Nanobody variants against a LysM domain protein

The target is a LysM peptidoglycan-binding domain-containing protein from Actinomycetes: MATPRASDDEGVVVMPGDTLWSIAASRSGPFASDLDIALEWPKWYAANKTTIGEDPAVLHPGQVLKPPPRT

The starting binder is a nanobody, numbered sequentially along its chain: DVQLVESGGGLVQPGGSLRLSCAASGFTFSTYLMGWFRQAPGKEREFIGAINQSGNFTFYAISEKGRFTISRDNSKNTLYLQMNSLRPEDTAVYYCAKFGDADDLDDDYYTYWGQGTLVTVSS

The predicted pose of the binder on its target:
């Protein structure tokens, strides 16, 4: 099954209380382990570093994050 | 080839401190998010924390409760983990990790691991 490439309409809008961990967890499905999430959130950071900036722990509500690419 | 070599593990008493090092080679160290994990016997590998490319910002798993500090020295291609107030439940093999980035189809997509260094906390 091909995963659609993200568009502006398919981005994830940061909500109050969101972290890269919680966003990665929400996109990883119900059976993802903590290890799966730990390896996924850095890909979200890398794909959105221009928007997020240097501190991966700081997200602002209203930011739009694109999903990391898949192969 | 990416190589990550952890050192500094050993036997330590409860309440003690230990500093782990990770020597990195085979990639441009300063351009990657780096992190520490651990694996206790019979358990899944557990995330401890990560540090950004410059070393100025860190992100820790909630469970470590402020006892561990990650730092890096980009001039020495070395990642560090300072562990304080150690407890028997901290006994584990500790692993350095180079996180993948978001590039399509590149080797940079994968996470690379060291072989680990054993930390034993025992009274």

Every structure here is a computed model of the two proteins together, so the binding outcomes are predictions, not measurements.

The first mutant carries L33->F in the binder's CDR1 loop and Q53->S in CDR2. L33 rests against the target's W41, P42 and Y45, while Q53 only grazes Y45 and K49. The predicted interaction suffers badly. No reliable bound arrangement emerges, so there are no new contacts to inspect. A rigid phenyl ring may not fit where leucine does, though either mutation could be responsible.

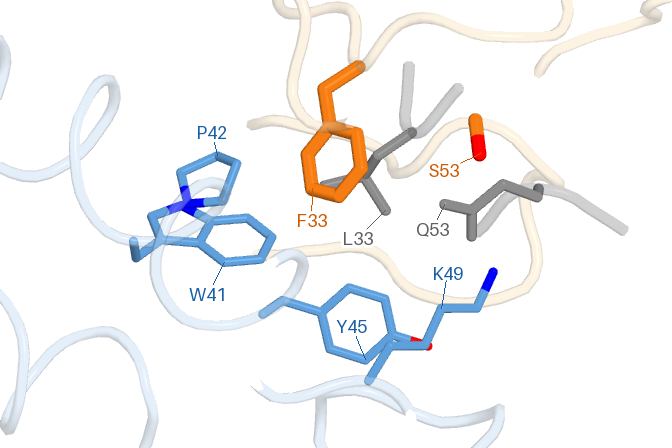
L33->F and Q53->S, with old side chains in gray, new ones in orange and target residues W41, P42, Y45 and K49 in blue. These views use one predicted model apiece and draw its polar contacts as dashes; the description keeps to bonds found in a majority of the models.

The starting design remains the template, the best design so far, and receives N52->Y in CDR2 and D101->Y in CDR3. N52 hydrogen bonds to the backbone of target E54, and D101 brushes target A46. The modeled grip is far looser than before. The binder cannot be placed with confidence, perhaps because tyrosine is too long to reproduce asparagine's close bond to the backbone.

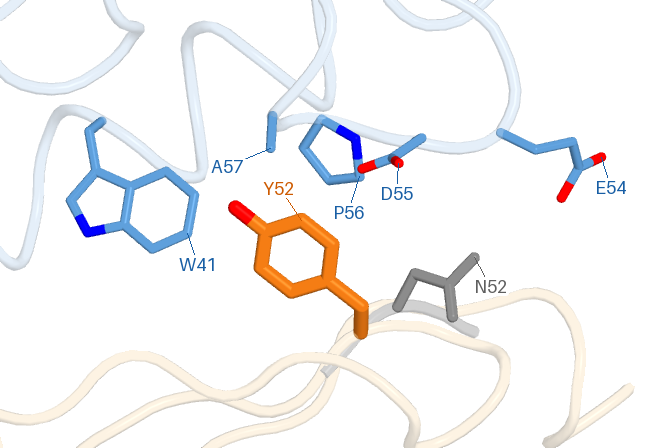
N52->Y with target residues W41, E54, D55, P56 and A57.

Next come F57->W in CDR2 and G100->R in CDR3. F57 lies against the target's E54 and D55, and G100 has no consistent partner. Binding is expected to fall sharply relative to the template. Again the complex is too uncertain to read. Both mutations add bulk, so crowding is plausible at either site.

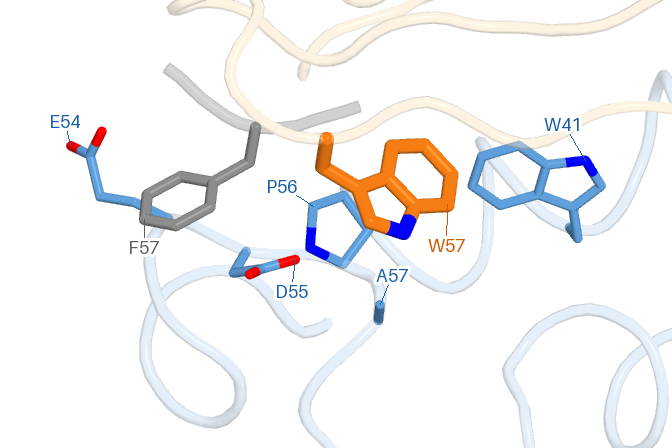
F57->W with target residues W41, E54, D55, P56 and A57.

F99->W and A102->G both alter CDR3, where F99 sits on target P42 and A102 on target A47. The prediction: a worse binder. W99 keeps P42 and hydrogen bonds to the backbone of target L39, while binder D101 and Y109 pick up target K49 and A46, respectively. G102 loses hold of A47. The added contacts don't explain the decline, though a bulkier ring or a floppier loop might.

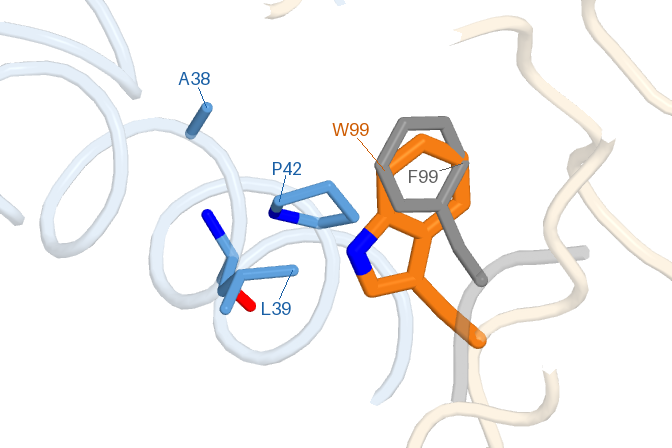
F99->W with target residues A38, L39 and P42.

N56->R and F57->Y change neighbors in CDR2. N56 just reaches target E54, and F57 leans on E54 and D55. This mutant is predicted to be a better binder than the template, and takes its place. Y57 keeps the same partners and R56 finds no lasting one, but binder D101 and D103 both gain salt bridges to target K49. Extra positive charge may suit the acidic target loop, although the two mutations' effects can't be separated.

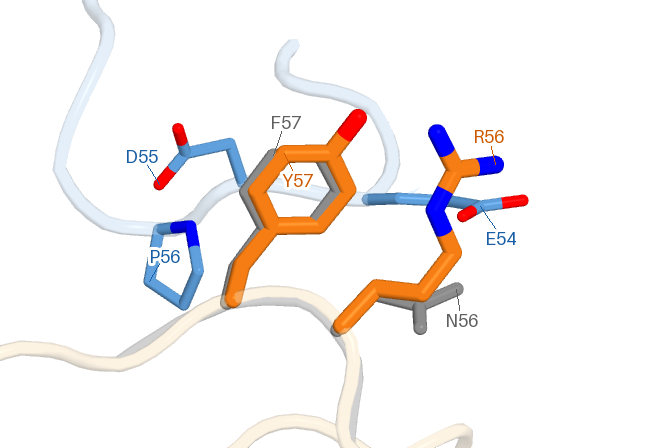
N56->R and F57->Y with target residues E54, D55 and P56.

The new template receives A102->E and D103->S in CDR3. Here A102 touches target A46, and D103 pairs with target K49. In the model, this mutant performs better than the template, so both mutations are carried forward. E102 takes over the salt bridge to K49, S103 makes no regular contact, and binder Y109 adds contacts with target A46 and P68. Moving the acid onto a longer side chain one position earlier may let the loop sit more comfortably.

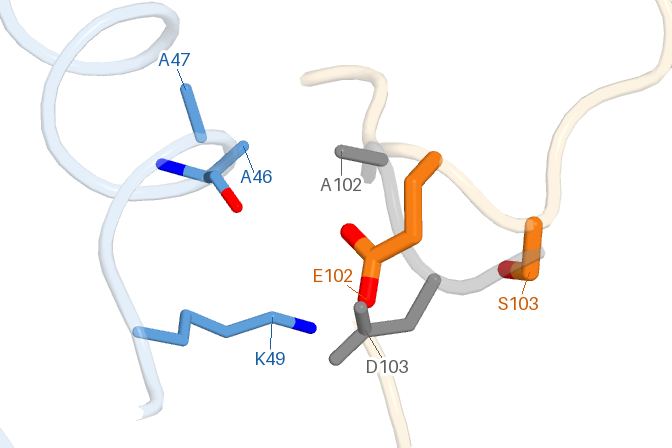
A102->E and D103->S with target residues A46, A47 and K49.

F59->L in CDR2 and F99->V in CDR3 swap two rings for smaller aliphatic groups. F59 contacts the target's W41 and A57, and F99 covers its P42. The computed interaction suffers greatly. L59 keeps A57 but loses W41, while V99 still reaches P42. Binder L33 also loses P42 and binder D101 its bridge to K49, though E102 gains target A46. The smaller side chains probably leave the hydrophobic patch at W41 and P42 poorly covered.

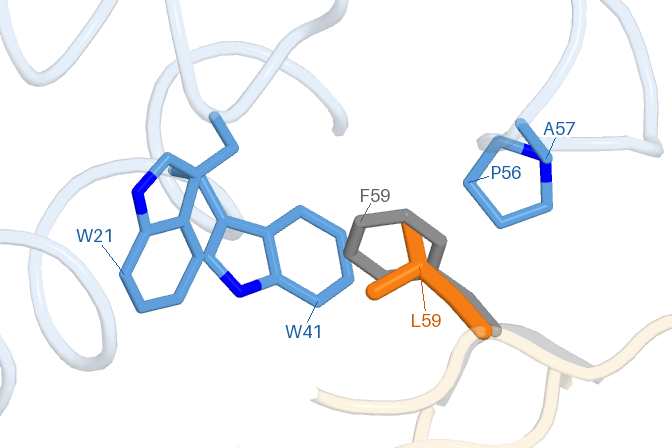
F59->L with target residues W21, W41, P56 and A57.

Another mutant combines R56->K and F59->W in CDR2. In the current template, R56 forms a salt bridge with target E54, and F59 spans target W41 and A57. The predicted grip is looser than before. K56 hardly reaches E54, W59 holds W41 but not A57, and binder L33 slips off target P42. Keeping the charge and the aromatic character is apparently not enough when the shapes change.

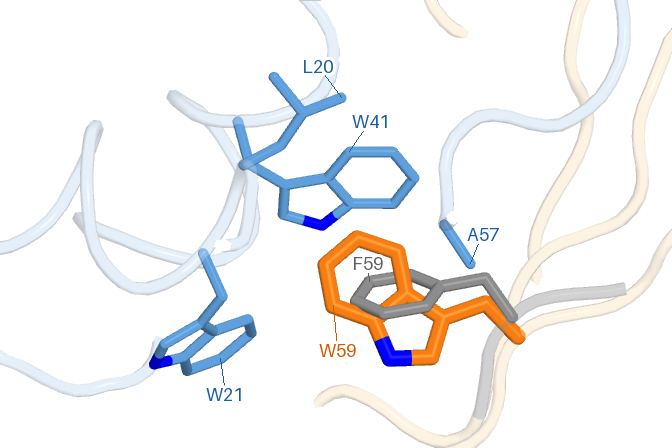
F59->W with target residues L20, W21, W41 and A57.

Q53->D in CDR2 is paired with Y109->S in CDR3. Q53 skims the target's Y45 and K49, whereas Y109 spreads across its K43, A46, A47, P68 and P69. Binding is expected to increase, and this mutant becomes the template. D53 forms a salt bridge with K49, while binder D101 gives up its own and L33 loses target Y45. S109 has no stable contact, but binder L105 moves onto K43, A46 and A47. Leucine seems to stand in for the missing ring, which would explain how so well-connected a residue can be spared.

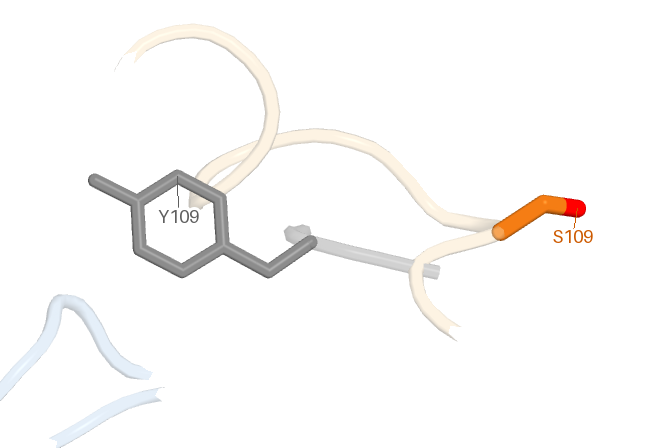
Y109->S, with the old binder overlaid on the new pose and no target residue near enough to draw.

The next pair is S54->Y in CDR2 and Y110->K in CDR3. Binder S54 lightly touches target E54, and Y110 now rests on target P42 and K43. The modeled result: a much worse binder. Y54 lies against E54 and hydrogen bonds to it, but K110 disengages and binder L105 loses K43, A46 and A47. Trading a ring for a positive charge near target K43 may unseat this part of CDR3.

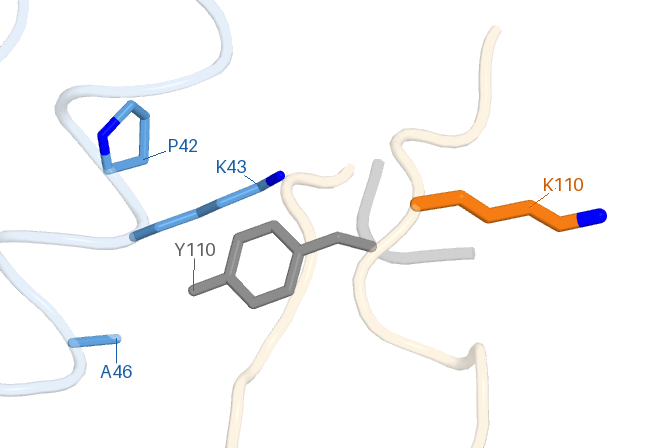
Y110->K with target residues P42, K43 and A46.

N52->R comes with T111->L in CDR3. N52 makes its hydrogen bond to the backbone of target E54, and T111 sits against target L39. This mutant is predicted to be a far worse binder than the template. It yields no trustworthy complex. Arginine, like tyrosine earlier, may be unable to take the place of a short amide, but T111->L could also contribute.

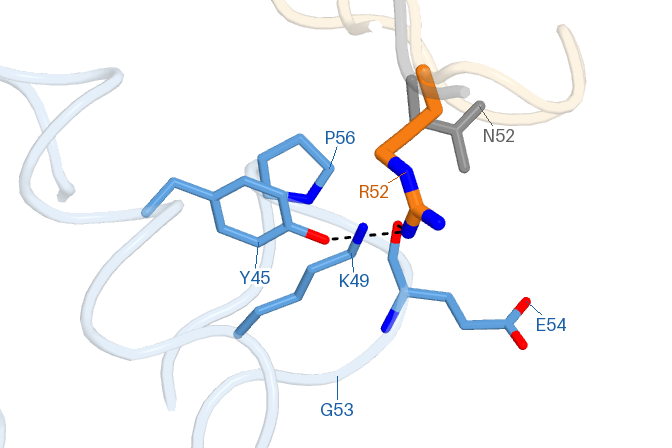
N52->R with target residues Y45, K49, G53, E54 and P56.

L33->W in CDR1 is tested with D106->G in CDR3. L33 nestles against the target's W41 and P42, and D106 grazes its T71. In the model, the mutant performs far worse than the template. W33 reaches target W41, Y45 and P56, but the whole binder shifts. Although F59 gains target W21, framework residue F37 loses target L39, and framework E44 loses target S33 and L35. The large ring seems to lever the framework away.

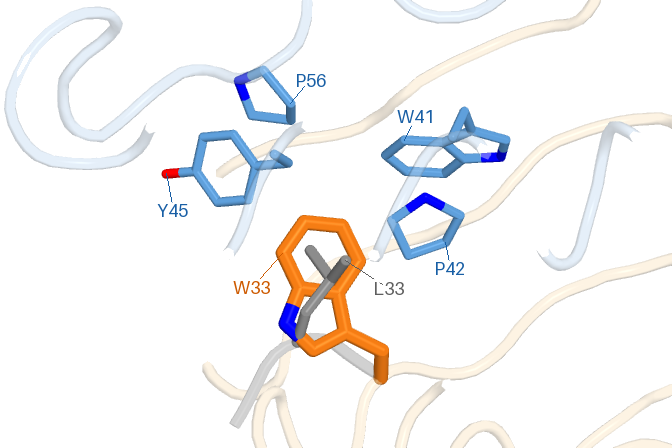
L33->W with target residues W41, P42, Y45 and P56.

N52->S and L105->D change CDR2 and CDR3 together. N52 bonds to the backbone of target E54, while L105 lies across target K43, A46, A47 and P69. The predicted interaction suffers severely. S52 scarcely meets E54, D105 has no settled contact, and binder F59 and Y110 lose target A57 and P42, respectively. Serine is probably too short for the bond, and aspartate is a poor match for a largely nonpolar patch, even with a lysine nearby.

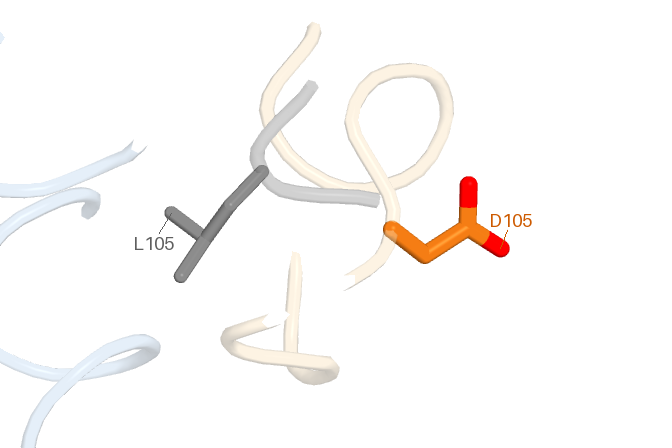
L105->D, with the old binder superimposed on the new pose and no target residue within drawing range.

F99->Y and D106->E are conservative changes in CDR3. F99 sits on target P42, and D106 is at the fringe of target T71. The computed grip is about as tight as before, and the template stays. Y99 keeps P42, E106 meets target P69, and binder F59 adds target P56. Position 99 seems to accept a hydroxyl when the six-membered ring is retained, and the extra contacts bring no clear advantage.

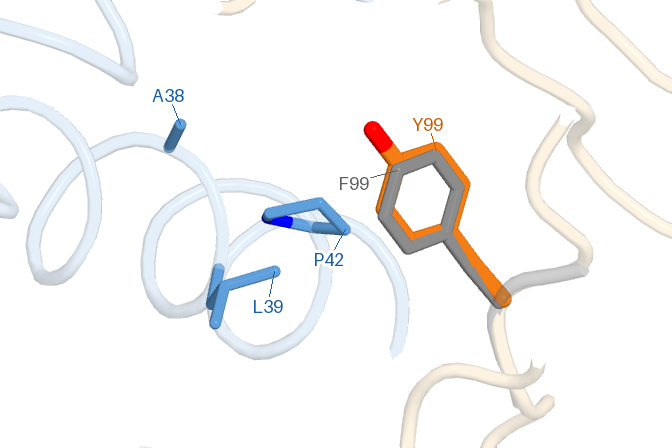
F99->Y with target residues A38, L39 and P42.

Also in CDR3 are E102->Y and D107->N. In this template E102 no longer pairs with target K49 and only brushes A46, while D107 brushes target T71. Binding is expected to stay roughly level, so neither mutation is kept. Y102 settles on target A47, N107 remains at the edge of T71, and binder F59 again adds target P56. Both positions appear peripheral enough here to do without their charge.

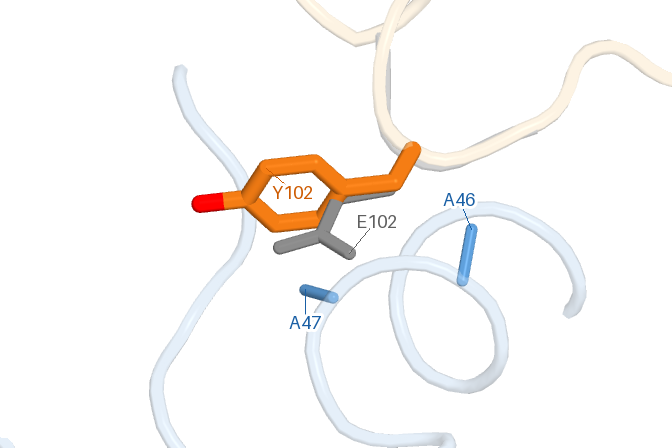
E102->Y with target residues A46 and A47.

L33->I is combined with G100->L. L33 contacts the target's W41 and P42, and G100 only just meets its A46. The prediction: a far worse binder. I33 leaves both partners and merely grazes target P56. L100 reaches target K43, but binder Y110 loses P42 and K43, and framework F37 loses target L39. Isoleucine's branch near the backbone may spoil the fit, and a side chain at 100 may displace Y110.

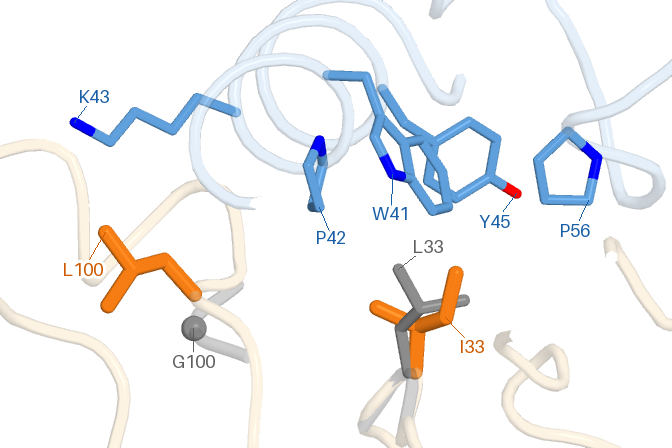
L33->I and G100->L with target residues W41, P42, K43, Y45 and P56.

D53->W and F59->M both lie in CDR2. D53 pairs with target K49, and F59 rests on target W41 and A57. The mutant is predicted to be about as good a binder as the template, which is retained. W53 trades the salt bridge for packing against target Y45, K49 and E54. M59 keeps W41 and A57 and adds P56, while binder L33 loses target P42. Flexible methionine seems able to cover both of phenylalanine's partners, where leucine and tryptophan each keep just one.

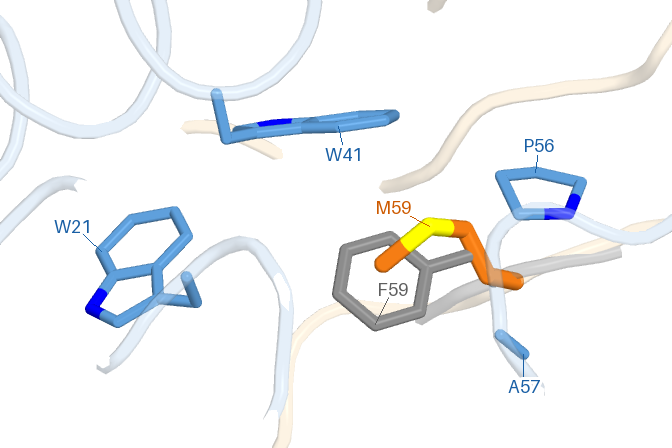
F59->M with target residues W21, W41, P56 and A57.

S103->D and Y110->E put two acids into CDR3. S103 has no regular partner, and Y110 lies on target P42 and K43. In the model, this mutant performs worse than the template. Neither acid finds a lasting contact, and binder F59 loses target A57. Since neither lysine nor glutamate engages from position 110, tyrosine's broad ring probably matters more there than a charge to match K43.

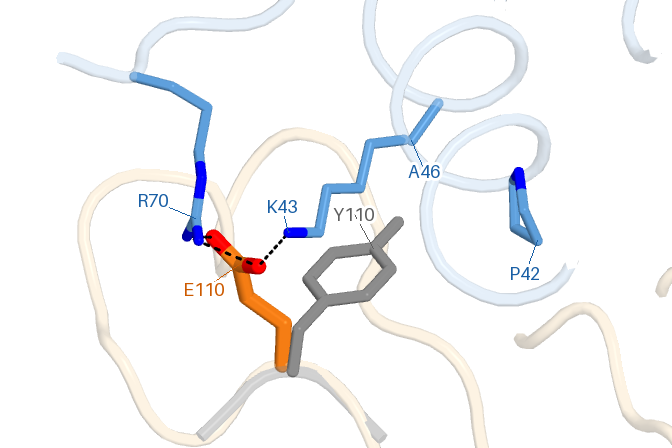
Y110->E with target residues P42, K43, A46 and R70.

The best design of the series carries Q53->D, N56->R, F57->Y, A102->E, D103->S and Y109->S. Its interface is modeled with confidence, and it is predicted to bind far better than the start.

Its sequence is: DVQLVESGGGLVQPGGSLRLSCAASGFTFSTYLMGWFRQAPGKEREFIGAINDSGRYTFYAISEKGRFTISRDNSKNTLYLQMNSLRPEDTAVYYCAKFGDESDLDDDSYTYWGQGTLVTVSS

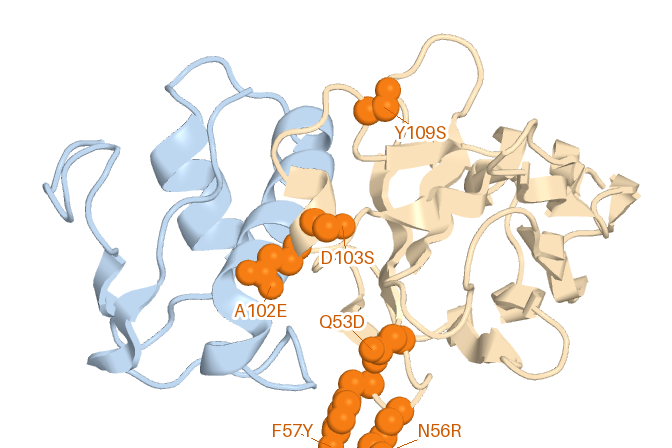
The whole final complex, with the target in pale blue, the binder in pale orange and side chains that differ from the start as orange spheres.

The predictions favor a binder that covers the target's hydrophobic helical surface with closely fitted side chains. Binder F37, R45, F47, A50, T111 and W113 together cover target W21, L35, A38, L39 and W41, and binder E44 hydrogen bonds to target S33, though of these only T111 is varied. Around target W41 and P42, the favored binder residues are leucine at 33, phenylalanine or methionine at 59, and phenylalanine or tyrosine at 99. Binder Y110 and L105 extend that cover over target K43, A46 and A47.

At the polar edge, the models favor asparagine at binder position 52 for the backbone of target E54, with R56 and Y57 facing the same acidic loop. Target K49 takes a salt bridge from an acid that can sit at more than one binder position, although tryptophan at 53 does about as well alongside M59. Binder positions 102, 106 and 107 look tolerant of some change in the best design.

The predictions argue against reshaping binder L33, replacing N52, adding bulk at G100, or putting a charge at 105 or 110. Because mutations always come in pairs here, each of these preferences is an inference. Across the series, a new contact at the rim seldom appears to make up for disturbed packing at the center.